An arginine stands in a loop at the entrance to a short strand on the delta subunit of malonate decarboxylase from Acidocella, the target in this example. Around it lie strands that mix leucines with serines and glutamates, and a helix bearing another arginine. The binder is a nanobody, numbered sequentially along its chain, with recognition loops CDR1, CDR2 and CDR3. All structures and binding changes come from a computational model of the interface, and none is measured.

The target sequence is: MEQFQIRIEPARPAPGGRRLASLGVNASGNLELLVERSLPPGEAVFDIATAATGFRDLWEAVISDLCARLPVGGLHFSINDGGARPDVVGLRLMQGAALMEQPA

The starting nanobody is: QVQLVESGGGLVQAGGSLRLSCAASERIDSINAMGWFRQAPGKEREFVAAIVRFGDKTDYADSVKGRFTISRDNNKNTISLQMNSLKPEDTAVYYCAADSGWAVDILSDDYDHWGQGTQVTVSS

The two are predicted to dock like this:
Amino acid sequence: MEQFQIRIEPARPAPGGRRLASLGVNASGNLELLVERSLPPGEAVFDIATAATGFRDLWEAVISDLCARLPVGGLHFSINDGGARPDVVGLRLMQGAALMEQPA
Amino acid sequence: QVQLVESGGGLVQAGGSLRLSCAASERIDSINAMGWFRQAPGKEREFVAAIVRFGDKTDYADSVKGRFTISRDNNKNTISLQMNSLKPEDTAVYYCAADSGWAVDILSDDYDHWGQGTQVTVSS
């Protein structure tokens, strides 16, 4: 198990008003995600706990690519990863951000 | 197959307190989100409070924030709603809900499992 934080600044402010969303399960080969609207609108934070060690650079790449395409400013992502592949990680993060775009 | 049973409803005077309980037939540490909704006669069912499994994060309707507290007890396999400073407008049938699905909007009434409801009546 490895834990680390990735901060993205600047980030485009996430639209919508939802305060909290959750998806996924913490199980082998899966990813569990909690998203909170709790940060200043110009930054996003990703707290990662992962079963796969040594992949911080890959997480940074996936997250940087996501944030270049998607407005996530203001959002705090908490992640429990059981070894999901990078394309699954990207999909789950997009799904979480989409849930937060709904009105409050 | 999740079954939910509410308890703790009743008649109480304004300003009083009640504690609702919801027992689940499956382990609640495998249930993504649980919450409380309420429905007064002639009104639509409305969100009251929710707790998500990841991090035990909670959210509340603005009308109850500061007065109601949702909590969970994994050992007893229950969630509870502590209701303080009750007002006549809190009078409703209170429903426990659970979402065992993969994703949840905790404010929506799209939960996939519901209890039978318990009556709360607040007299002036």

Each round edits the best design so far, called the baseline. The starting nanobody has no reliably predicted position on the target.

Round 1 makes F54Y, and the variant is predicted to bind worse. The edit adds a hydroxyl to an aromatic ring in CDR2. Neither form docks reliably, so no contact can explain the loss, and Phe54 stays.

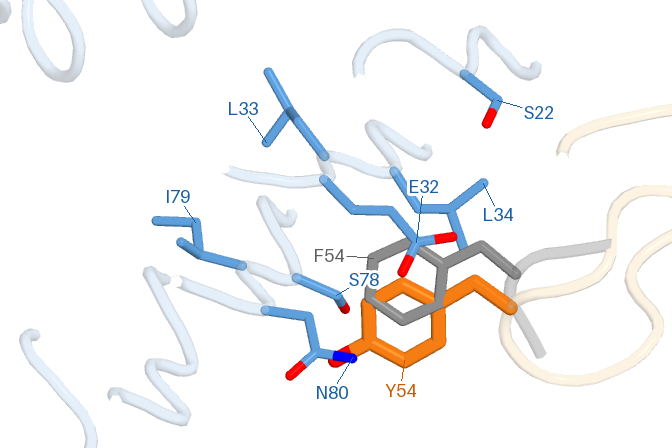
F54Y beside the target's Glu32, Leu33 and Leu34, with the old side chain gray, the new one orange and target residues blue. Only one of the repeated predictions is pictured each time, with dashes for its possible hydrogen bonds; a bond that most other predictions lack is treated as absent in the text.

If N32Q is made, in round 2, the binder is expected to bind about equally well. Glutamine keeps the amide of this CDR1 residue and extends it by one carbon. The pose remains uncertain, and the baseline is unchanged.

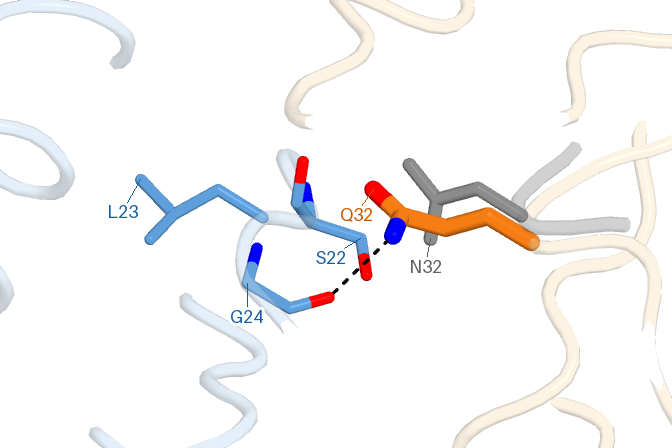
N32Q beside the target's Ser22, Leu23 and Gly24.

Round 3 brings F54I, and computed binding deteriorates against the baseline. A branched aliphatic side chain replaces the flat ring, again without a dependable pose to interpret. The edit is dropped.

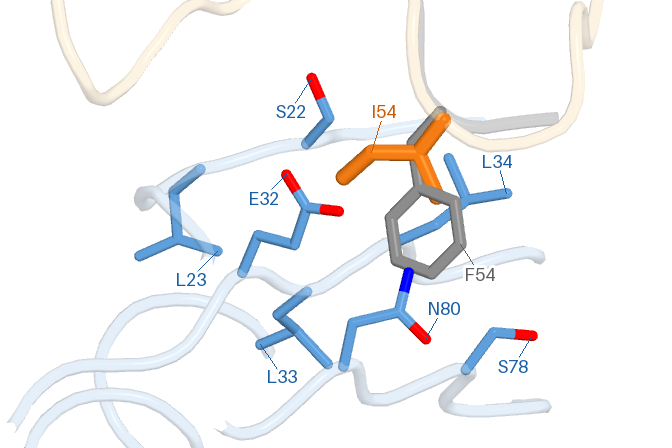
F54I with the target's Glu32, Leu34, Ser78 and Asn80.

With R53M+F54Q+D59G+W102Y in place for round 4, predicted binding falls. CDR2 loses two charges and an aromatic ring, while CDR3 trades tryptophan for the smaller tyrosine. The variant finds no settled position, the cost cannot be divided among the edits, and none is kept.

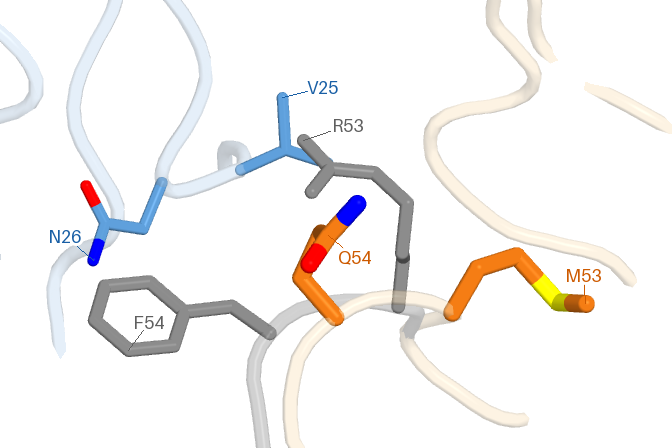
F54Q and R53M near the target's Val25 and Asn26, with the old binder laid onto the new pose.

Round 5 tests F54L, and modelled affinity worsens. Leucine is hydrophobic, but so far neither it nor isoleucine nor tyrosine matches phenylalanine here. With docking still unresolved, the reason is unknown, and Phe54 remains.

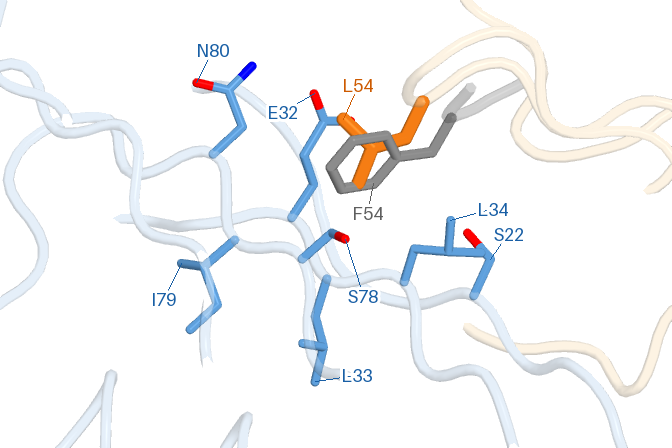
F54L with the target's Glu32, Leu33, Leu34 and Asn80.

For the W102E variant of round 6, the interface is predicted to bind better. A bulky CDR3 ring gives way to a carboxylate, and the binder now takes a definite pose. Glu102 itself holds no lasting contact with the target, so the benefit may be indirect, perhaps through the shape of the loop. This design becomes the baseline.

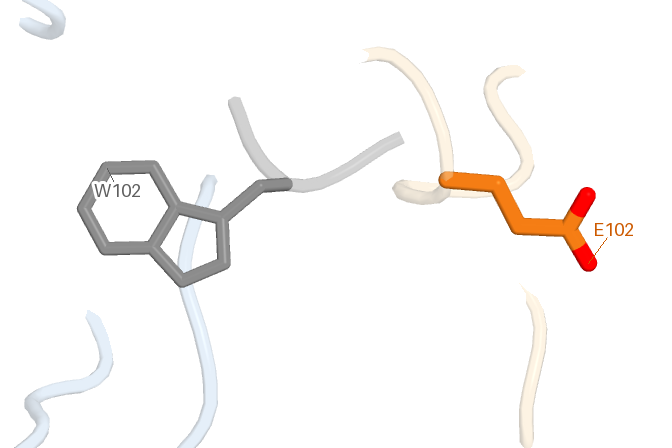
W102E, with the old binder laid onto the new pose and no target residue close enough to draw.

If F54I is made on this new baseline, in round 7, the binder is expected to bind far worse. Phe54 lies across the target's strands, against Glu32, Leu33, Leu34, Ser78 and Asn80. With isoleucine, the pose becomes unreliable. A broad ring plausibly helps steady the design at this stage, and it is retained.

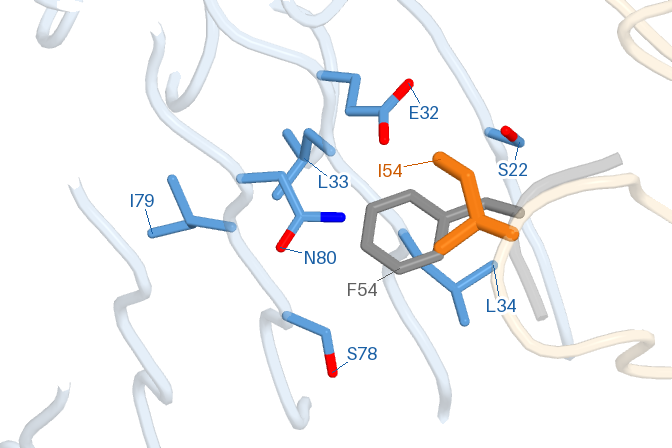
F54I amid the target's Glu32, Leu33, Leu34, Ser78 and Asn80.

Round 8 pairs K57A+D59R, and computed binding deteriorates. In the baseline's CDR2, Lys57 forms a salt bridge with the target's Glu36 and rests on its Leu20 and Leu34, while Asp59 pairs with the target's Arg19. Alanine removes one charge pair, and arginine would set like charges together at the other. Either could account for the loss of a defined pose, and both are discarded.

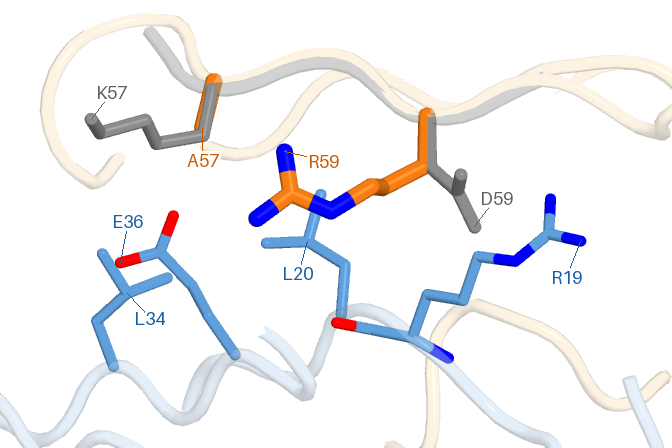
D59R and K57A laid onto the earlier pose, near the target's Arg19, Leu20, Leu34 and Glu36.

With F54T+D59E in place for round 9, predicted binding falls steeply. Threonine offers much less surface than the ring it replaces. Glutamate preserves the charge that faces the target's Arg19 but lengthens its reach. The binder no longer docks convincingly, so the effects cannot be separated, and the baseline stands.

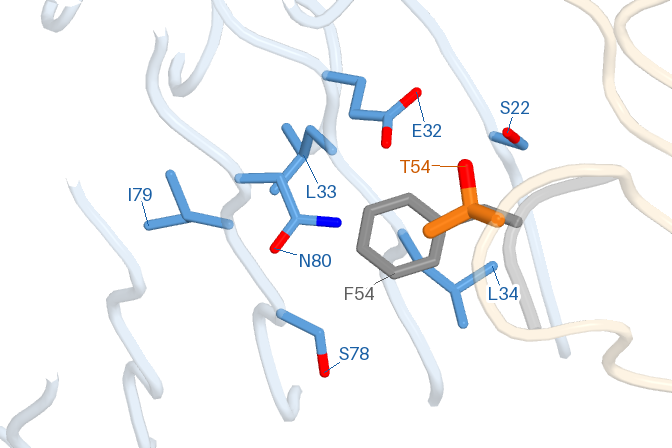
F54T with the target's Glu32, Leu33, Leu34 and Ser78.

Round 10 tests N32Q+D105V+I106V, and modelled affinity improves. The pose shifts. Asn32 had hydrogen bonded to the target's Ser22 through both side chain and backbone, whereas Gln32 bonds to that serine, touches Leu23 and reaches the backbone of Gly24. In CDR3, Val105 replaces an aspartate that had no regular partner and packs against the target's Arg18 and Leu99. Position 106 leaves the target's Gln95 to lie on Leu20, where it makes a backbone-to-backbone hydrogen bond.

Unedited residues also respond. The binder's Arg53 and Glu102 both bond to the backbone of the target's Gly24, and Glu102 gains a salt bridge with its Arg92, although the binder's Val52 and Asp59 give up some packing. CDR3 now runs along the target's strand much as a neighbor in a sheet would, an arrangement that suits valine and probably contributes to the gain. All three edits are carried forward.

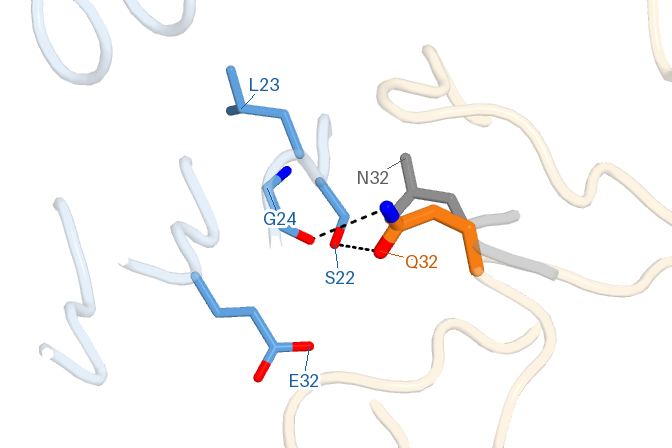
N32Q with the target's Ser22, Leu23, Gly24 and Glu32.

For the F54V+K57Y+D59S+V104T variant of round 11, the interface is predicted to bind far worse. The edits shrink the side chain at 54, remove the charge from a lysine lying on the target's Leu34, and take away the acid paired with its Arg19. They also add polarity at the binder's Val104, whose backbone bonds to the target's Ser22. No dependable pose survives to show which change matters, and the set is rejected.

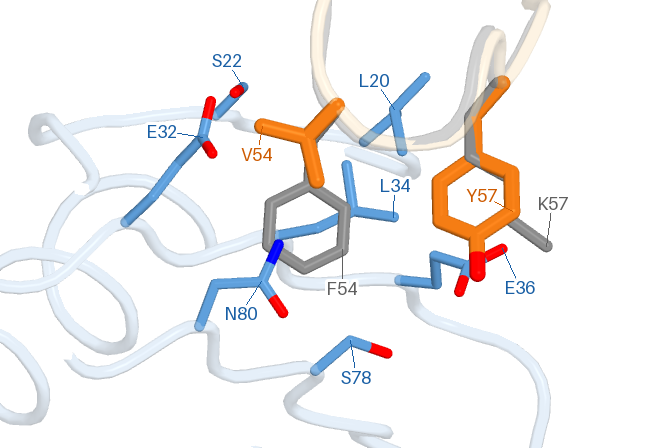
F54V and K57Y laid onto the earlier pose, near the target's Leu20, Glu32, Leu34 and Glu36.

If K57R+L107Y is made, in round 12, the binder is expected to bind worse. Arg57 keeps the contact with the target's Leu34 and adds a salt bridge to Glu36. In CDR3, Leu107 only grazes the target's Arg19, while tyrosine packs on the target's Arg18, Arg19 and Ala104 and bonds to the backbone of Arg18. These apparent gains do not explain the result, and the pair is not adopted.

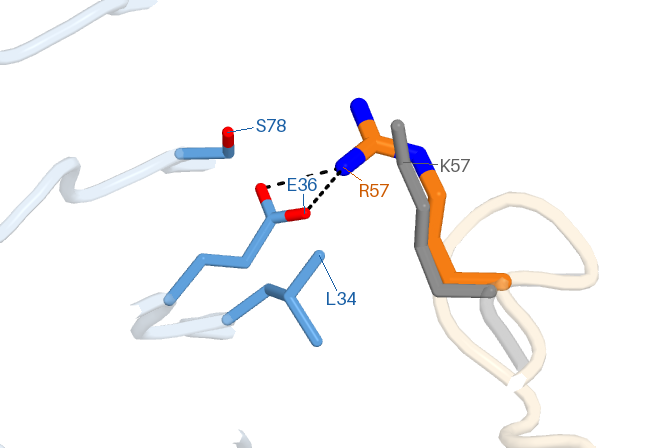
K57R with the target's Leu34, Glu36 and Ser78.

Round 13 combines Q32R+R53Y+V105I, and computed binding deteriorates. The binder's Arg32 still reaches the backbone of the target's Gly24 but lets go of Ser22 and Leu23. Tyr53 loses both of arginine's links, the hydrogen bond to Gly24 and a salt bridge to the target's Glu32. Ile105 packs as valine did, yet nearby Val106 loses its backbone bond to the target's Leu20. The thinner polar network probably outweighs a little packing recovered in CDR2, and the baseline is kept.

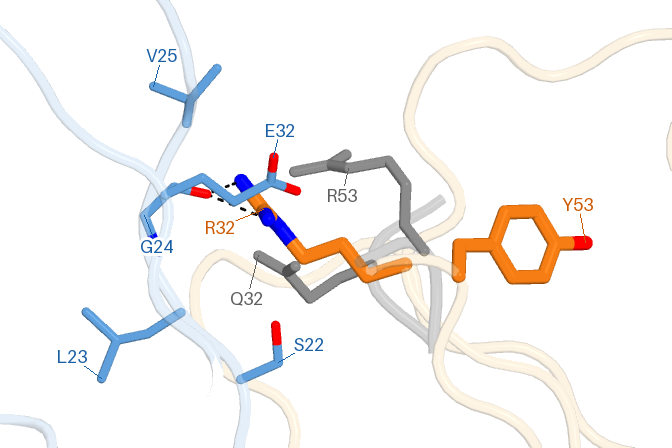
Q32R and R53Y near the target's Ser22, Leu23, Gly24 and Glu32.

With G55L+K57R in place for round 14, predicted binding rises sharply. Leu55 brushes the target's Asn80, where glycine had no consistent contact, and Arg57 again lies on Leu34 while pairing with Glu36. The binder's Asp59 and Val106 gain packing on the target's Leu20 and Ala21 respectively, though Val105 slips off Leu99.

Arginine's long arm and charged tip suit a leucine beside a glutamate, but the same bridge appeared in round 12 without a net benefit. Replacing a flexible glycine may also steady CDR2. Neither edit can take sole credit, and both join the baseline.

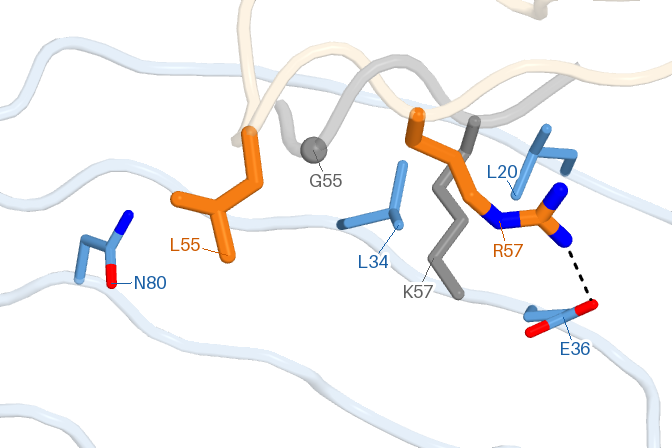
K57R and G55L with the target's Leu20, Leu34, Glu36 and Asn80.

Round 15 tests Q32L+F54Y+L55A+E102D, and modelled affinity worsens greatly. Leucine cannot make the side-chain hydrogen bonds available to the binder's Gln32, and aspartate shortens the acid that reaches the target's Arg92. Meanwhile, position 54 gains a hydroxyl and position 55 loses bulk. Any of these might contribute to the failure to dock, and none is retained.

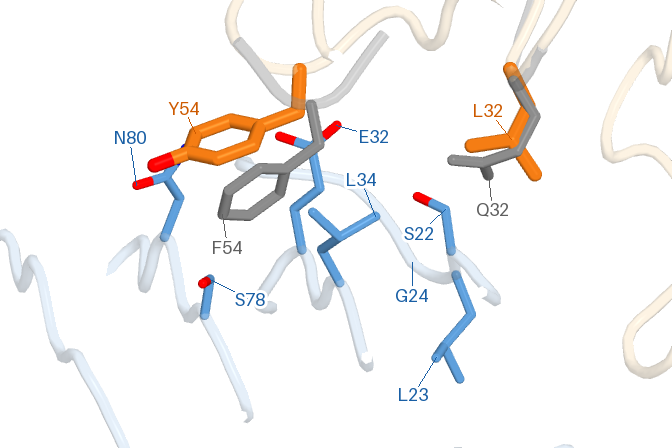
F54Y and Q32L laid onto the earlier pose, near the target's Ser22, Gly24, Glu32 and Leu34.

For the F54V+S100K+L107Y+D110N variant of round 16, the interface is predicted to bind better. Val54 keeps the target's Glu32, Leu33 and Leu34 but gives up Ser78, Ile79 and Asn80. Where Leu107 touched only the target's Arg19, Tyr107 packs on Arg19 and Leu20 and bonds to the Arg19 backbone. Positions 100 and 110 in CDR3 have no persistent contact before or after, although their edits make the loop more positive.

Tyrosine is a plausible contributor, but it is not tested alone. Both F54V and L107Y appeared in earlier losing combinations, so their value seems to depend on the surrounding residues. All four edits enter the baseline.

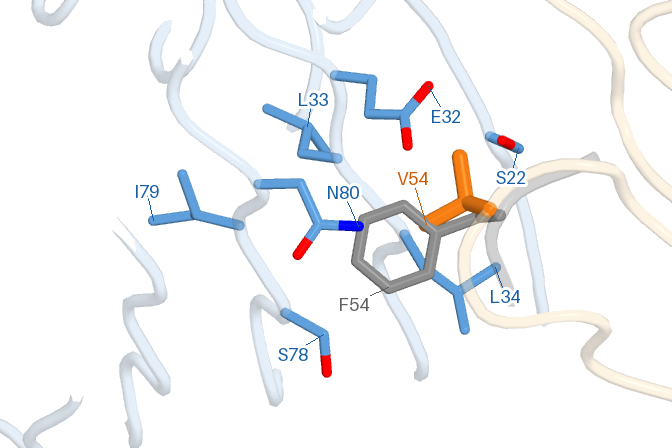
F54V with the target's Glu32, Leu33, Leu34, Ser78 and Asn80.

If Y107K is made, in round 17, the binder is expected to bind far worse. Lysine abandons the target's Arg19 and Leu20, leaving only a hydrogen bond from its own backbone to the target's Gln102. The binder's Val54 and Val106 also lose packing, on the target's Leu33 and Ala21 respectively. This single edit shows that position 107 matters, likely because a neutral ring can lie along an arginine that would repel lysine. Tyr107 stays.

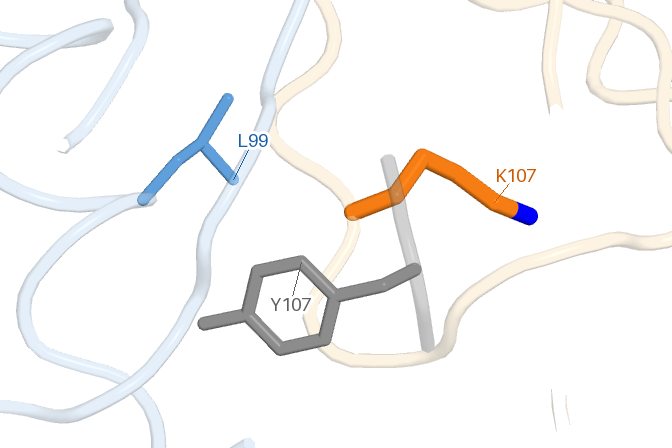
Y107K near the target's Leu99, with the old binder laid onto the new pose.

Round 18 introduces L55G+D59F+Y107P, and computed binding deteriorates severely. Glycine removes a light touch on the target's Ser78 and Asn80, phenylalanine cannot form the salt bridge to Arg19, and proline lacks tyrosine's ring and hydroxyl. Two partners of the target's Arg19 thus change together, which may be why the pose becomes uncertain. The baseline is unchanged.

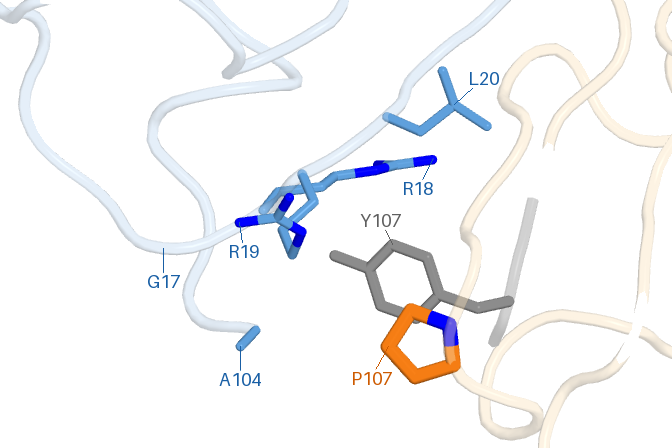
Y107P with the target's Arg18, Arg19, Leu20 and Ala104.

With Q32N+V54F+V105L+Y107E in place for round 19, predicted binding falls a long way. Several contacts look attractive: Phe54 regains its wider footprint, Leu105 extends to the target's Gln102, and Glu107 forms a salt bridge with the target's Arg19 while keeping the bond to its backbone. However, the shorter Asn32 no longer holds the target's Ser22 or Gly24, Arg53 also releases Gly24, and packing on Leu20 and Ala21 is reduced. Loosening the grip on this strand probably costs more than the additions supply, and the edits are dropped.

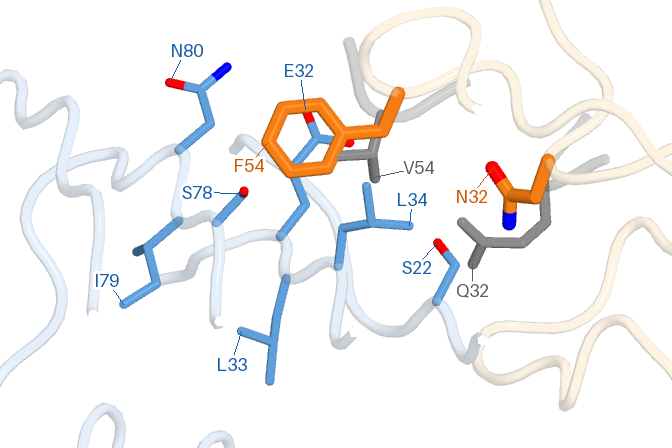
V54F and Q32N near the target's Ser22, Glu32, Leu34 and Asn80.

The best design is therefore that of round 16, which has a confidently modelled interface and is predicted to bind far better than the start. It carries N32Q+F54V+G55L+K57R+S100K+W102E+D105V+I106V+L107Y+D110N.

Its sequence is: QVQLVESGGGLVQAGGSLRLSCAASERIDSIQAMGWFRQAPGKEREFVAAIVRVLDRTDYADSVKGRFTISRDNNKNTISLQMNSLKPEDTAVYYCAADKGEAVVVYSDNYDHWGQGTQVTVSS

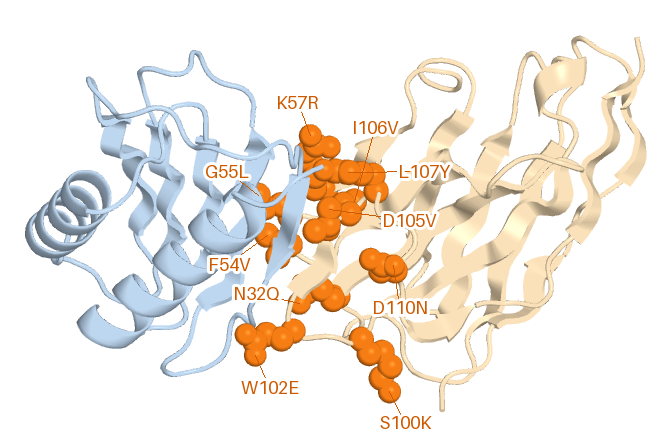
The final complex, with the target pale blue, the binder pale orange and side chains that differ from the start as orange spheres.

For this target, the predictions favor a CDR3 that pairs with the backbone from Leu20 to Gly24. The binder's Glu102, Val104 and Val106 make those bonds, with the target's Gly24, Ser22 and Leu20 respectively. Small hydrophobic side chains fill in around them: the binder's Ala103 meets Leu23, Val105 meets Arg18 and Leu99, and Val106 meets Leu20 and Ala21. A glutamine at binder position 32 is long enough to link the target's Ser22 and Gly24, and a tyrosine at 107 covers its Arg19 and Leu20.

The predictions also favor complementary charges around this strand, with the binder's Arg53 facing the target's Glu32, Arg57 facing Glu36, Asp59 facing Arg19 and Glu102 facing Arg92. Most of these preferences rest on contacts and combined edits. Position 54 calls for a hydrophobic side chain against the target's Glu32, Leu33 and Leu34, with phenylalanine preferred early and valine accepted in the final setting. The changes to avoid are lysine at 107, a return to tryptophan at 102, and combinations that strip away the charge pairs or loosen the hydrogen bonds to the strand, even when they add contacts elsewhere.